The target is the glycine cleavage system H protein of Limosilactobacillus, a small lipoyl carrier protein. The site is a stretch of strands and neighbouring loops where aromatic and acidic side chains lie close together.

Target sequence: MRELANPWHQEYQGRVVVLSLTTEAQRILGPVEYWDLPEVGAKVVSNQPLIVVMAKWRYTDLTLPVNGTVVARNPRAVGWAERGATDWILRIECN

The starting design is a 65-residue minibinder: SKEREREAKRAVKKFKRNLKKFEKMLLAAAKEKGYSQAVVDRRMRRPQRQGEDQLRAKGYDQFLV

Co-folded model of the target and the binder:
Amino acid sequence: MRELANPWHQEYQGRVVVLSLTTEAQRILGPVEYWDLPEVGAKVVSNQPLIVVMAKWRYTDLTLPVNGTVVARNPRAVGWAERGATDWILRIECN
Amino acid sequence: SKEREREAKRAVKKFKRNLKKFEKMLLAAAKEKGYSQAVVDRRMRRPQRQGEDQLRAKGYDQFLV
């Protein structure tokens, strides 16, 4: 099982990045069962492991790939995740 | 009603099972990565509280424990 490097797919909408897991990260983790995500309005920095994820195959921390402010969380990915959640997780307005 | 009670009990059982899995995986990660007991205790609080809040929002909290 390989280490999770760069688990985030990044899609920009102006200054806002929409974060989802890459296909490889999804394969390594398996279906995600629990997300601990920073709250909307939180300032985030890329060198801090601010996210906890528990998935079928792994429990791990994740860092974010950008610095900024959380502007949205996918409600299906907050806490005990619902089956069939969309692929997006967080929206961050970059510094 | 009996249907609502059955649904609530299933939800509580699933939550307890999920929380036990979370604890098992967290403890394994703690052993591998050297997390202190304080870190483990802190990380257990939020999934417990979030699961209880979800059950409370559905009116199922009366079937907790």

Its helix 1 lies against the target's M54 and Y59 and reaches Y34 and W80. Helix 2 also meets Y34 and W80, and pairs arginines with the target's D36 and D61. Every structure and binding verdict here is computed, not measured. Each mutant is made from and compared with the reference, the best design so far.

Q: In helix 1, the binder's K21 forms a salt bridge with target E33 and rests on M54. Is K21W a predicted gain, loss or neutral for binding?

A: A loss. Tryptophan keeps the M54 contact but cannot pair with the acid, which probably accounts for the drop.

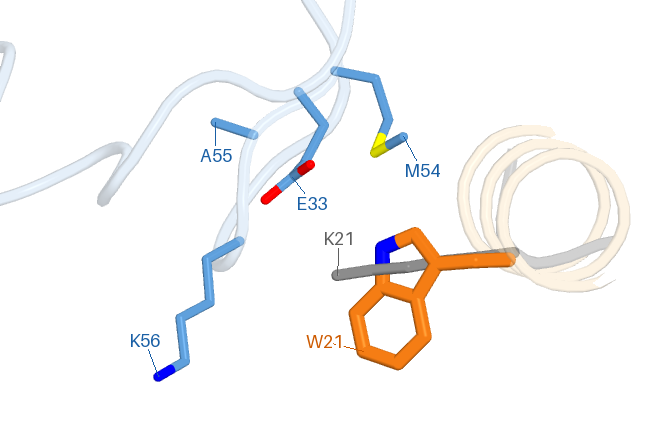
K21W is shown with the old side chain gray, the new one orange, and target E33, M54, A55 and K56 blue. These views use one predicted model apiece and draw its polar contacts as dashes; the text counts only contacts that most of the models share.

Q: Is predicted binding better after K21L, which replaces that same lysine beside target E33 and M54?

A: No, it is worse. Leucine also touches M54 and gives up the salt bridge. Two differently shaped hydrophobic residues both fall short, suggesting that the charge matters.

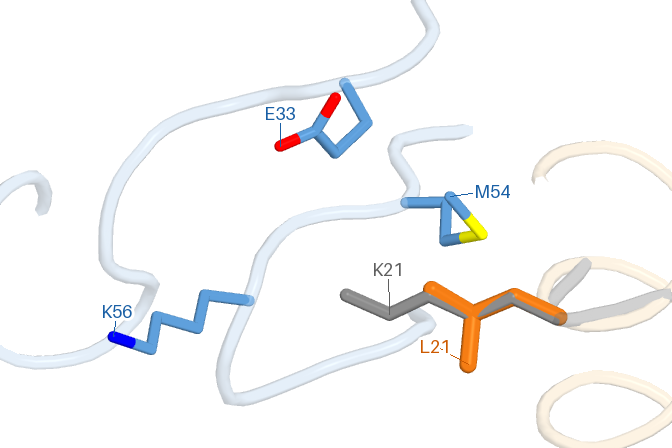
K21L is shown with target E33, M54 and K56.

Q: The binder's R46, in helix 2, makes a salt bridge with target D36. Should we expect R46L to boost binding?

A: No, expect essentially no change, so the starting design remains the reference. Leucine lies against D36, and binder K21 now packs against target E33. This salt bridge seems more dispensable, or the new packing offsets its loss.

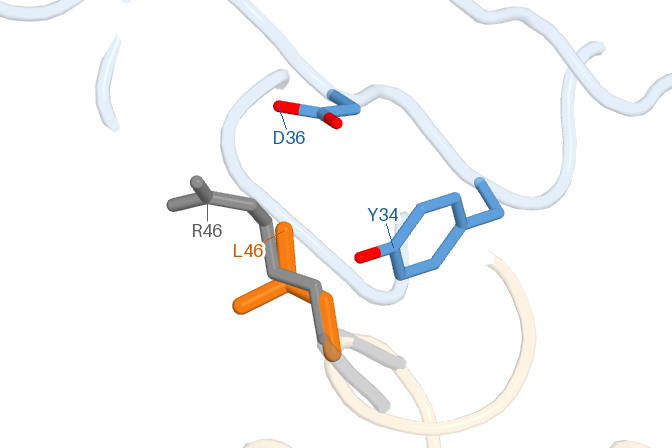
R46L is shown with target Y34 and D36.

Q: Further along helix 2, Q54 only grazes target V78 and W80. If you tried Q54Y, what would you anticipate for binding?

A: Essentially no predicted change, and the mutation is not kept. Tyrosine finds no stable partner. A hydrogen bond appears between binder K33 and target T60, without evident benefit.

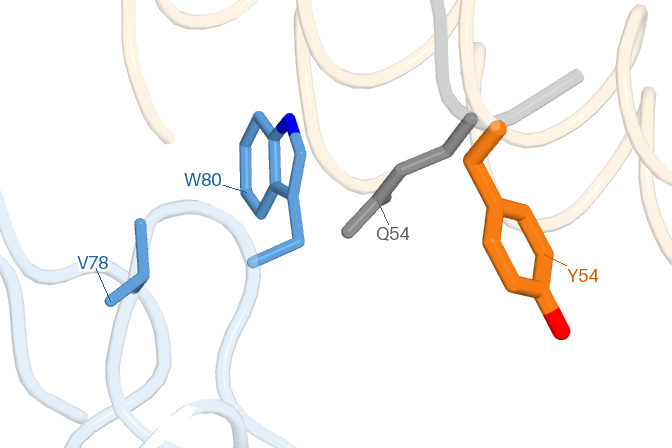
Q54Y is shown with target V78 and W80.

Q: In helix 2, Q50 leans on target Y34 and hydrogen-bonds to it. Should we prioritize Q50H when choosing binders to make?

A: Yes, predicted binding rises, and this mutant becomes the reference. Histidine keeps both interactions with Y34 and also reaches target D36 and G79, so its flat, polar ring plausibly fills the space better. Elsewhere, binder R43 settles against target V52, and binder Q54 against target W80.

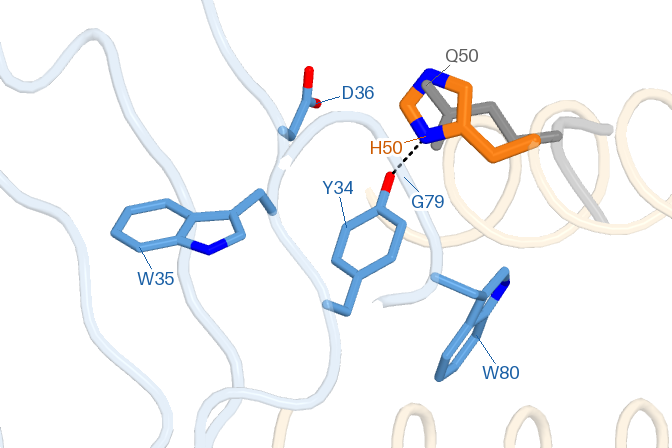
Q50H is shown with target Y34, W35, D36, G79 and W80.

Q: R43, in helix 2, touches target V52, hydrogen-bonds to Y59 and forms a salt bridge with D61. How would you label R43E: gain, loss or neutral?

A: A large predicted loss. Glutamate merely brushes Y59, and binder H50 loses its hydrogen bond to target Y34. Reversing the charge probably turns attraction to D61 into repulsion.

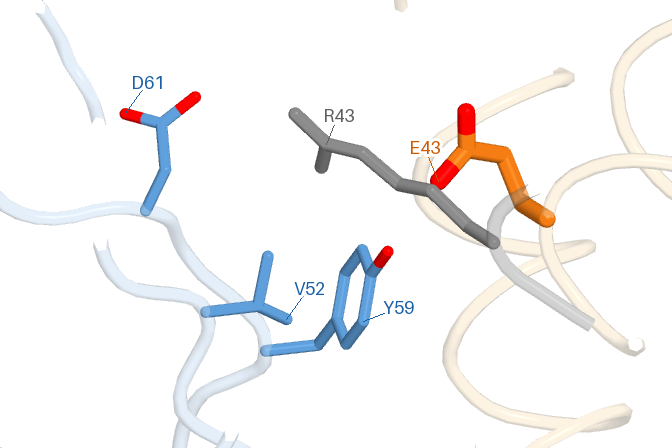
R43E is shown with target V52, Y59 and D61.

Q: In helix 1, M25 nestles against target M54, R58 and Y59. Is modelled binding better after M25R, or not?

A: Better, yes, and the reference is now Q50H/M25R. Arginine still lies along M54 and Y59, while its tip hydrogen-bonds to the target backbone at A55, K56 and R58. These bonds apparently outweigh the one lost between binder R43 and target Y59.

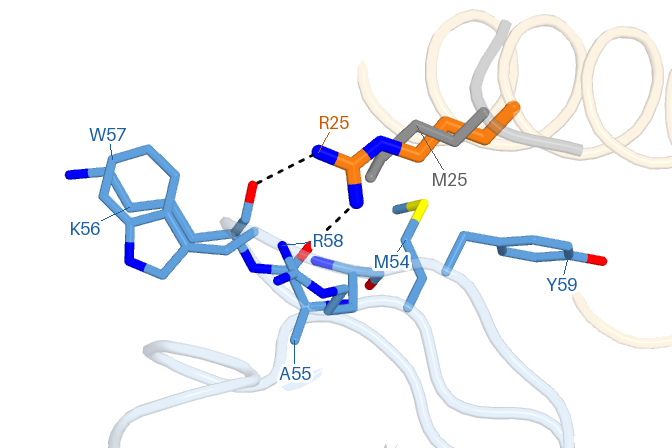
M25R is shown with target M54, A55, K56, W57, R58 and Y59.

Q: In this reference, the binder's H50 sits against target Y34 and G79. Should we expect H50I to strengthen binding?

A: No, expect a steep decline. Isoleucine retains only G79. Its branched shape may be a poor substitute for a ring against Y34.

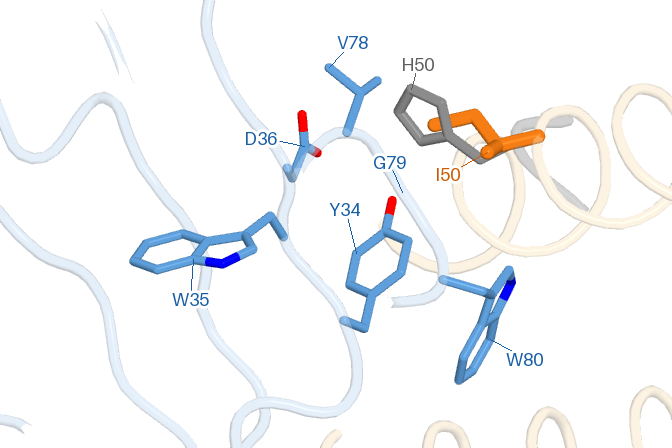
H50I is shown among target residues including Y34, G79 and W80.

Q: F22, in helix 1, is surrounded by target Y34, M54, Y59 and W80. What would you anticipate from F22V?

A: A sharp fall in predicted binding. The binder can no longer be placed reliably, so there are no new contacts to read. Valine is presumably too small to span this largely aromatic pocket.

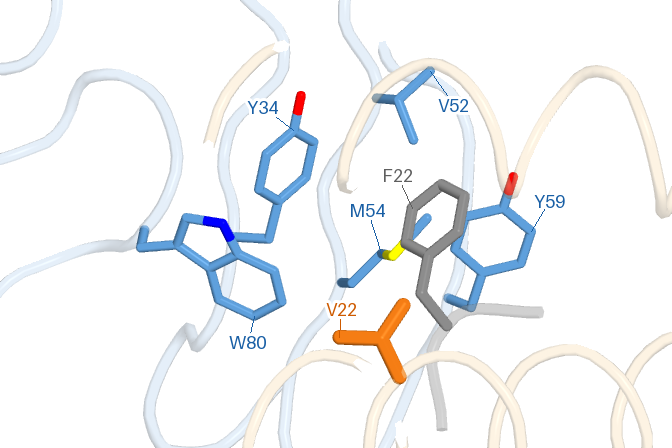
F22V is shown with target Y34, V52, M54, Y59 and W80.

Q: H50Q restores the binder's original residue where histidine meets target Y34 and G79. Does it deserve priority?

A: No, predicted binding falls a long way. Glutamine touches Y34 and hydrogen-bonds to it but misses G79, and binder L26 loses contact with target Y59. A hydrogen bond alone does not seem to replace the ring's fit.

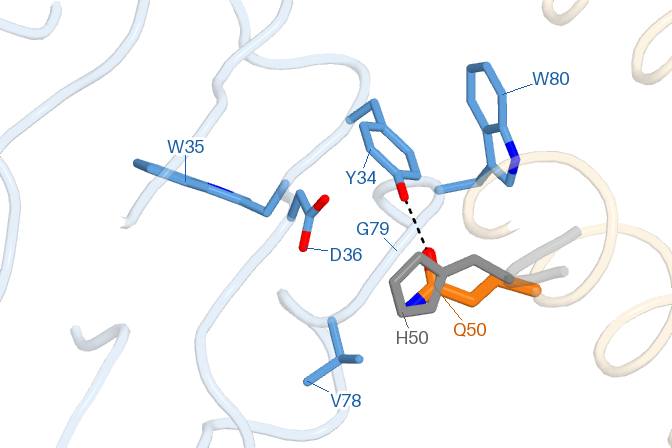
H50Q is shown among target residues including Y34, D36 and G79.

Q: G51, in helix 2, makes only glancing contact with target W80. Is G51Y a gain, a loss or neutral?

A: A large loss is predicted. Tyrosine also just skims W80, so the contacts do not explain the result. There may be too little room for a bulky ring.

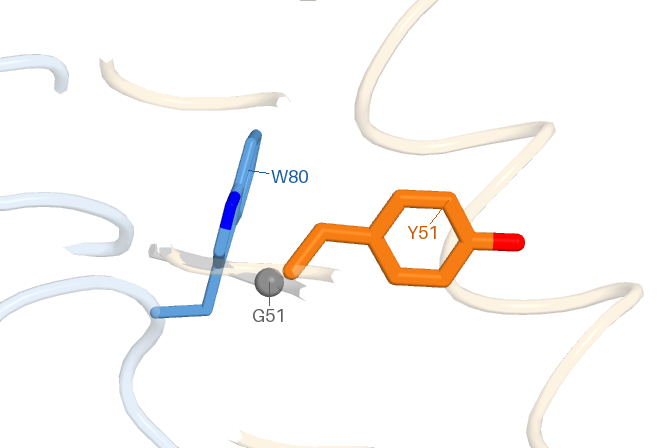
G51Y is shown with target W80.

Q: Is predicted binding better after H50S, which puts serine where the binder's histidine contacts target Y34 and G79?

A: No, it is worse. Serine scarcely reaches Y34, G79 or W80, and binder Q54 no longer rests on target W80. The side chain is probably too short for the gap.

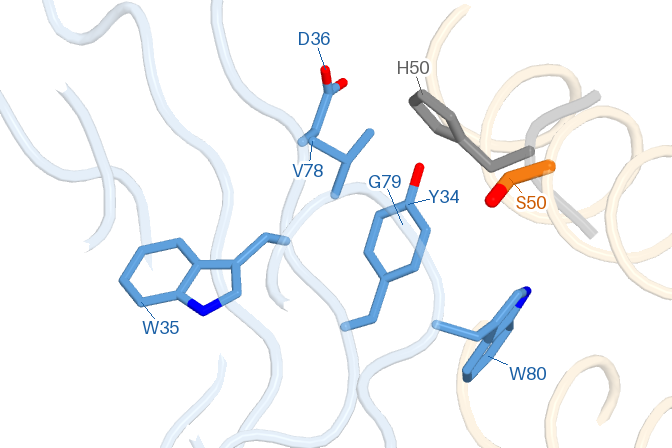
H50S is shown among target residues including Y34, G79 and W80.

Q: Return to the binder's F22, amid target Y34, M54, Y59 and W80. Should we expect a boost in binding from F22W?

A: No, expect a large decline. Tryptophan keeps those neighbours and adds target V52, and binder Q54 gains a hydrogen bond to target E82. However, binder R25 loses its bond to the target's R58 backbone. The larger ring may distort the fit even while touching more.

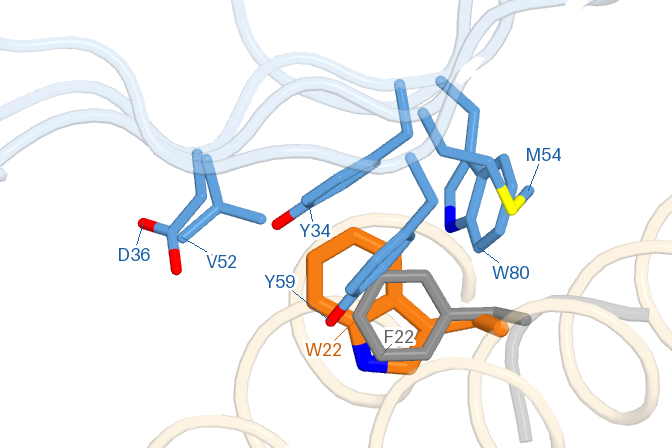
F22W is shown with target Y34, D36, V52, M54, Y59 and W80.

Q: The binder's R25 lies on target M54 and Y59 and bonds to the backbone of A55, K56 and R58. If you tried R25K, what would you anticipate?

A: A decline in modelled binding. Lysine preserves the charge and packing but bonds only to A55, while binder H50 picks up contact with target D36. Arginine's advantage likely lies in donating hydrogen bonds in several directions.

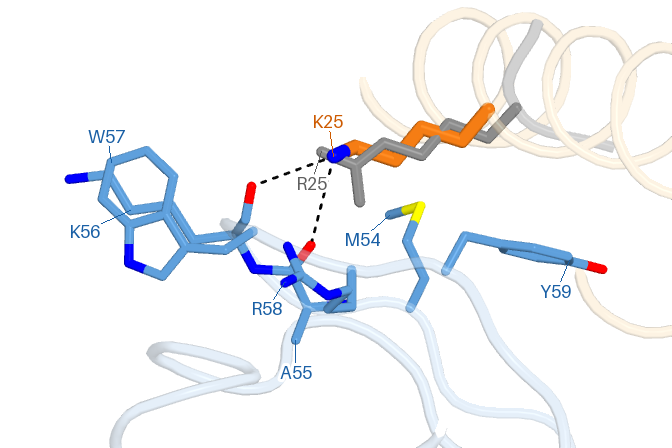
R25K is shown with target M54, A55, K56, W57, R58 and Y59.

Q: Should we prioritize H50N, exchanging the binder's ring beside target Y34 and G79 for an amide?

A: No, predicted binding drops. Asparagine touches G79 and W80 and bonds to the W80 backbone, but leaves Y34. Binder Q54 also loses its packing with target W80, and binder K58 its salt bridge with target E82. Of the residues tried here, histidine alone packs against both Y34 and G79, which may explain its lead.

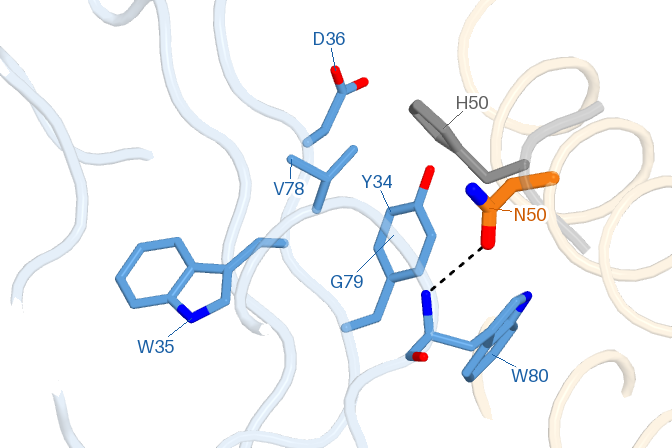
H50N is shown among target residues including Y34, G79 and W80.

Q: P47, in helix 2, presses on target Y34 and W80, with a backbone hydrogen bond to W80. Would you call P47A a gain, a loss or neutral?

A: A predicted gain, making Q50H/M25R/P47A the reference. Alanine still touches Y34, and its backbone now bonds to both Y34 and W80. Unlike proline, it has a backbone NH to donate, which may help. Binder R43 also regains its bond to target Y59, binder H50 touches target D36, and binder Q54 bonds to target E82.

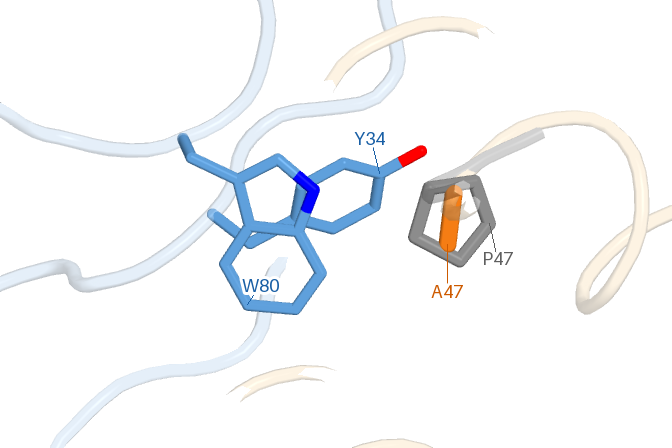
P47A is shown with target Y34 and W80.

Q: The binder's A47 touches target Y34 and bonds through its backbone to Y34 and W80. Is predicted binding better after A47G?

A: Not better, about the same, so alanine stays. Glycine keeps both bonds but loses the Y34 packing, and binder K21 slips off target M54. The backbone seems to matter more here than the methyl group.

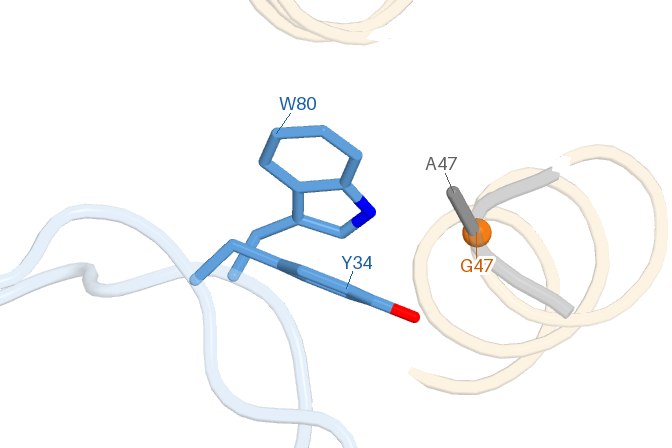
A47G is shown with target Y34 and W80.

Q: In helix 1, A29 abuts target Y59. Should we expect A29T to improve binding?

A: No, expect little or no change, and the reference stands. Threonine makes the same contact, with no apparent target partner for its hydroxyl, and binder R25 loses its bond to the target's R58 backbone.

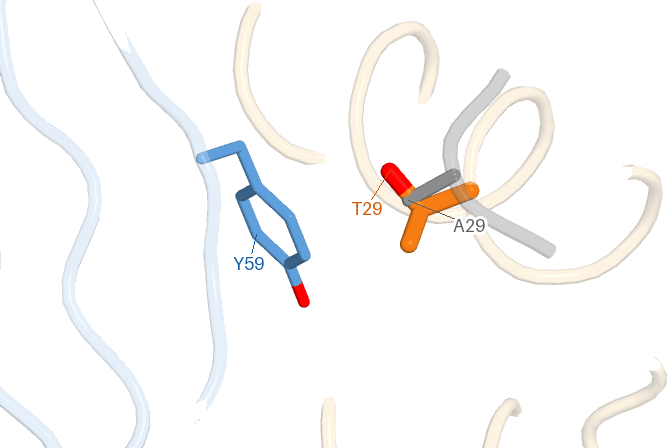
A29T is shown with target Y59.

The best design overall is Q50H/M25R/P47A, predicted to bind far better than the start, with a confidently modelled interface: SKEREREAKRAVKKFKRNLKKFEKRLLAAAKEKGYSQAVVDRRMRRAQRHGEDQLRAKGYDQFLV

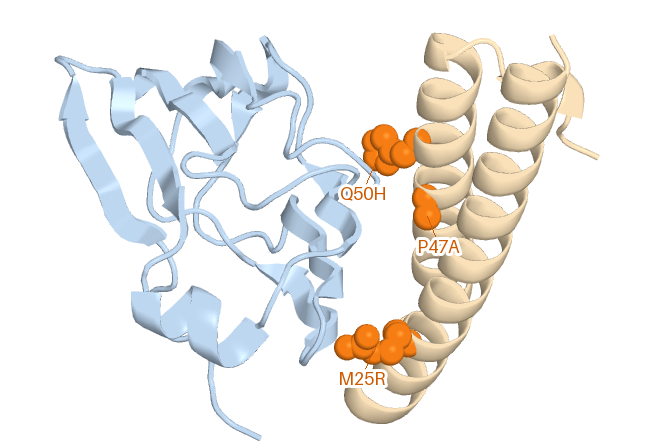
The final complex is shown with the target pale blue, the binder pale orange, and the side chains changed by Q50H/M25R/P47A as orange spheres.

What, then, does this target want? On binder helix 1, the predictions favor phenylalanine at 22, among target Y34, M54, Y59 and W80. They favor arginine at 25 to bond to the target backbone around A55 and R58, and lysine at 21 to pair with target E33. On helix 2, they favor arginine at 43 facing target D61, a small residue with a free backbone NH at 47, and histidine at 50 against target Y34 and G79.

Binder positions 29, 46 and 54 each tolerate the one substitution tried, without benefit. The predictions argue against shrinking or enlarging F22, putting an acid at 43, adding bulk at 51, trading K21 for a hydrophobic residue, swapping R25 for lysine, or replacing H50 with isoleucine, glutamine, serine or asparagine.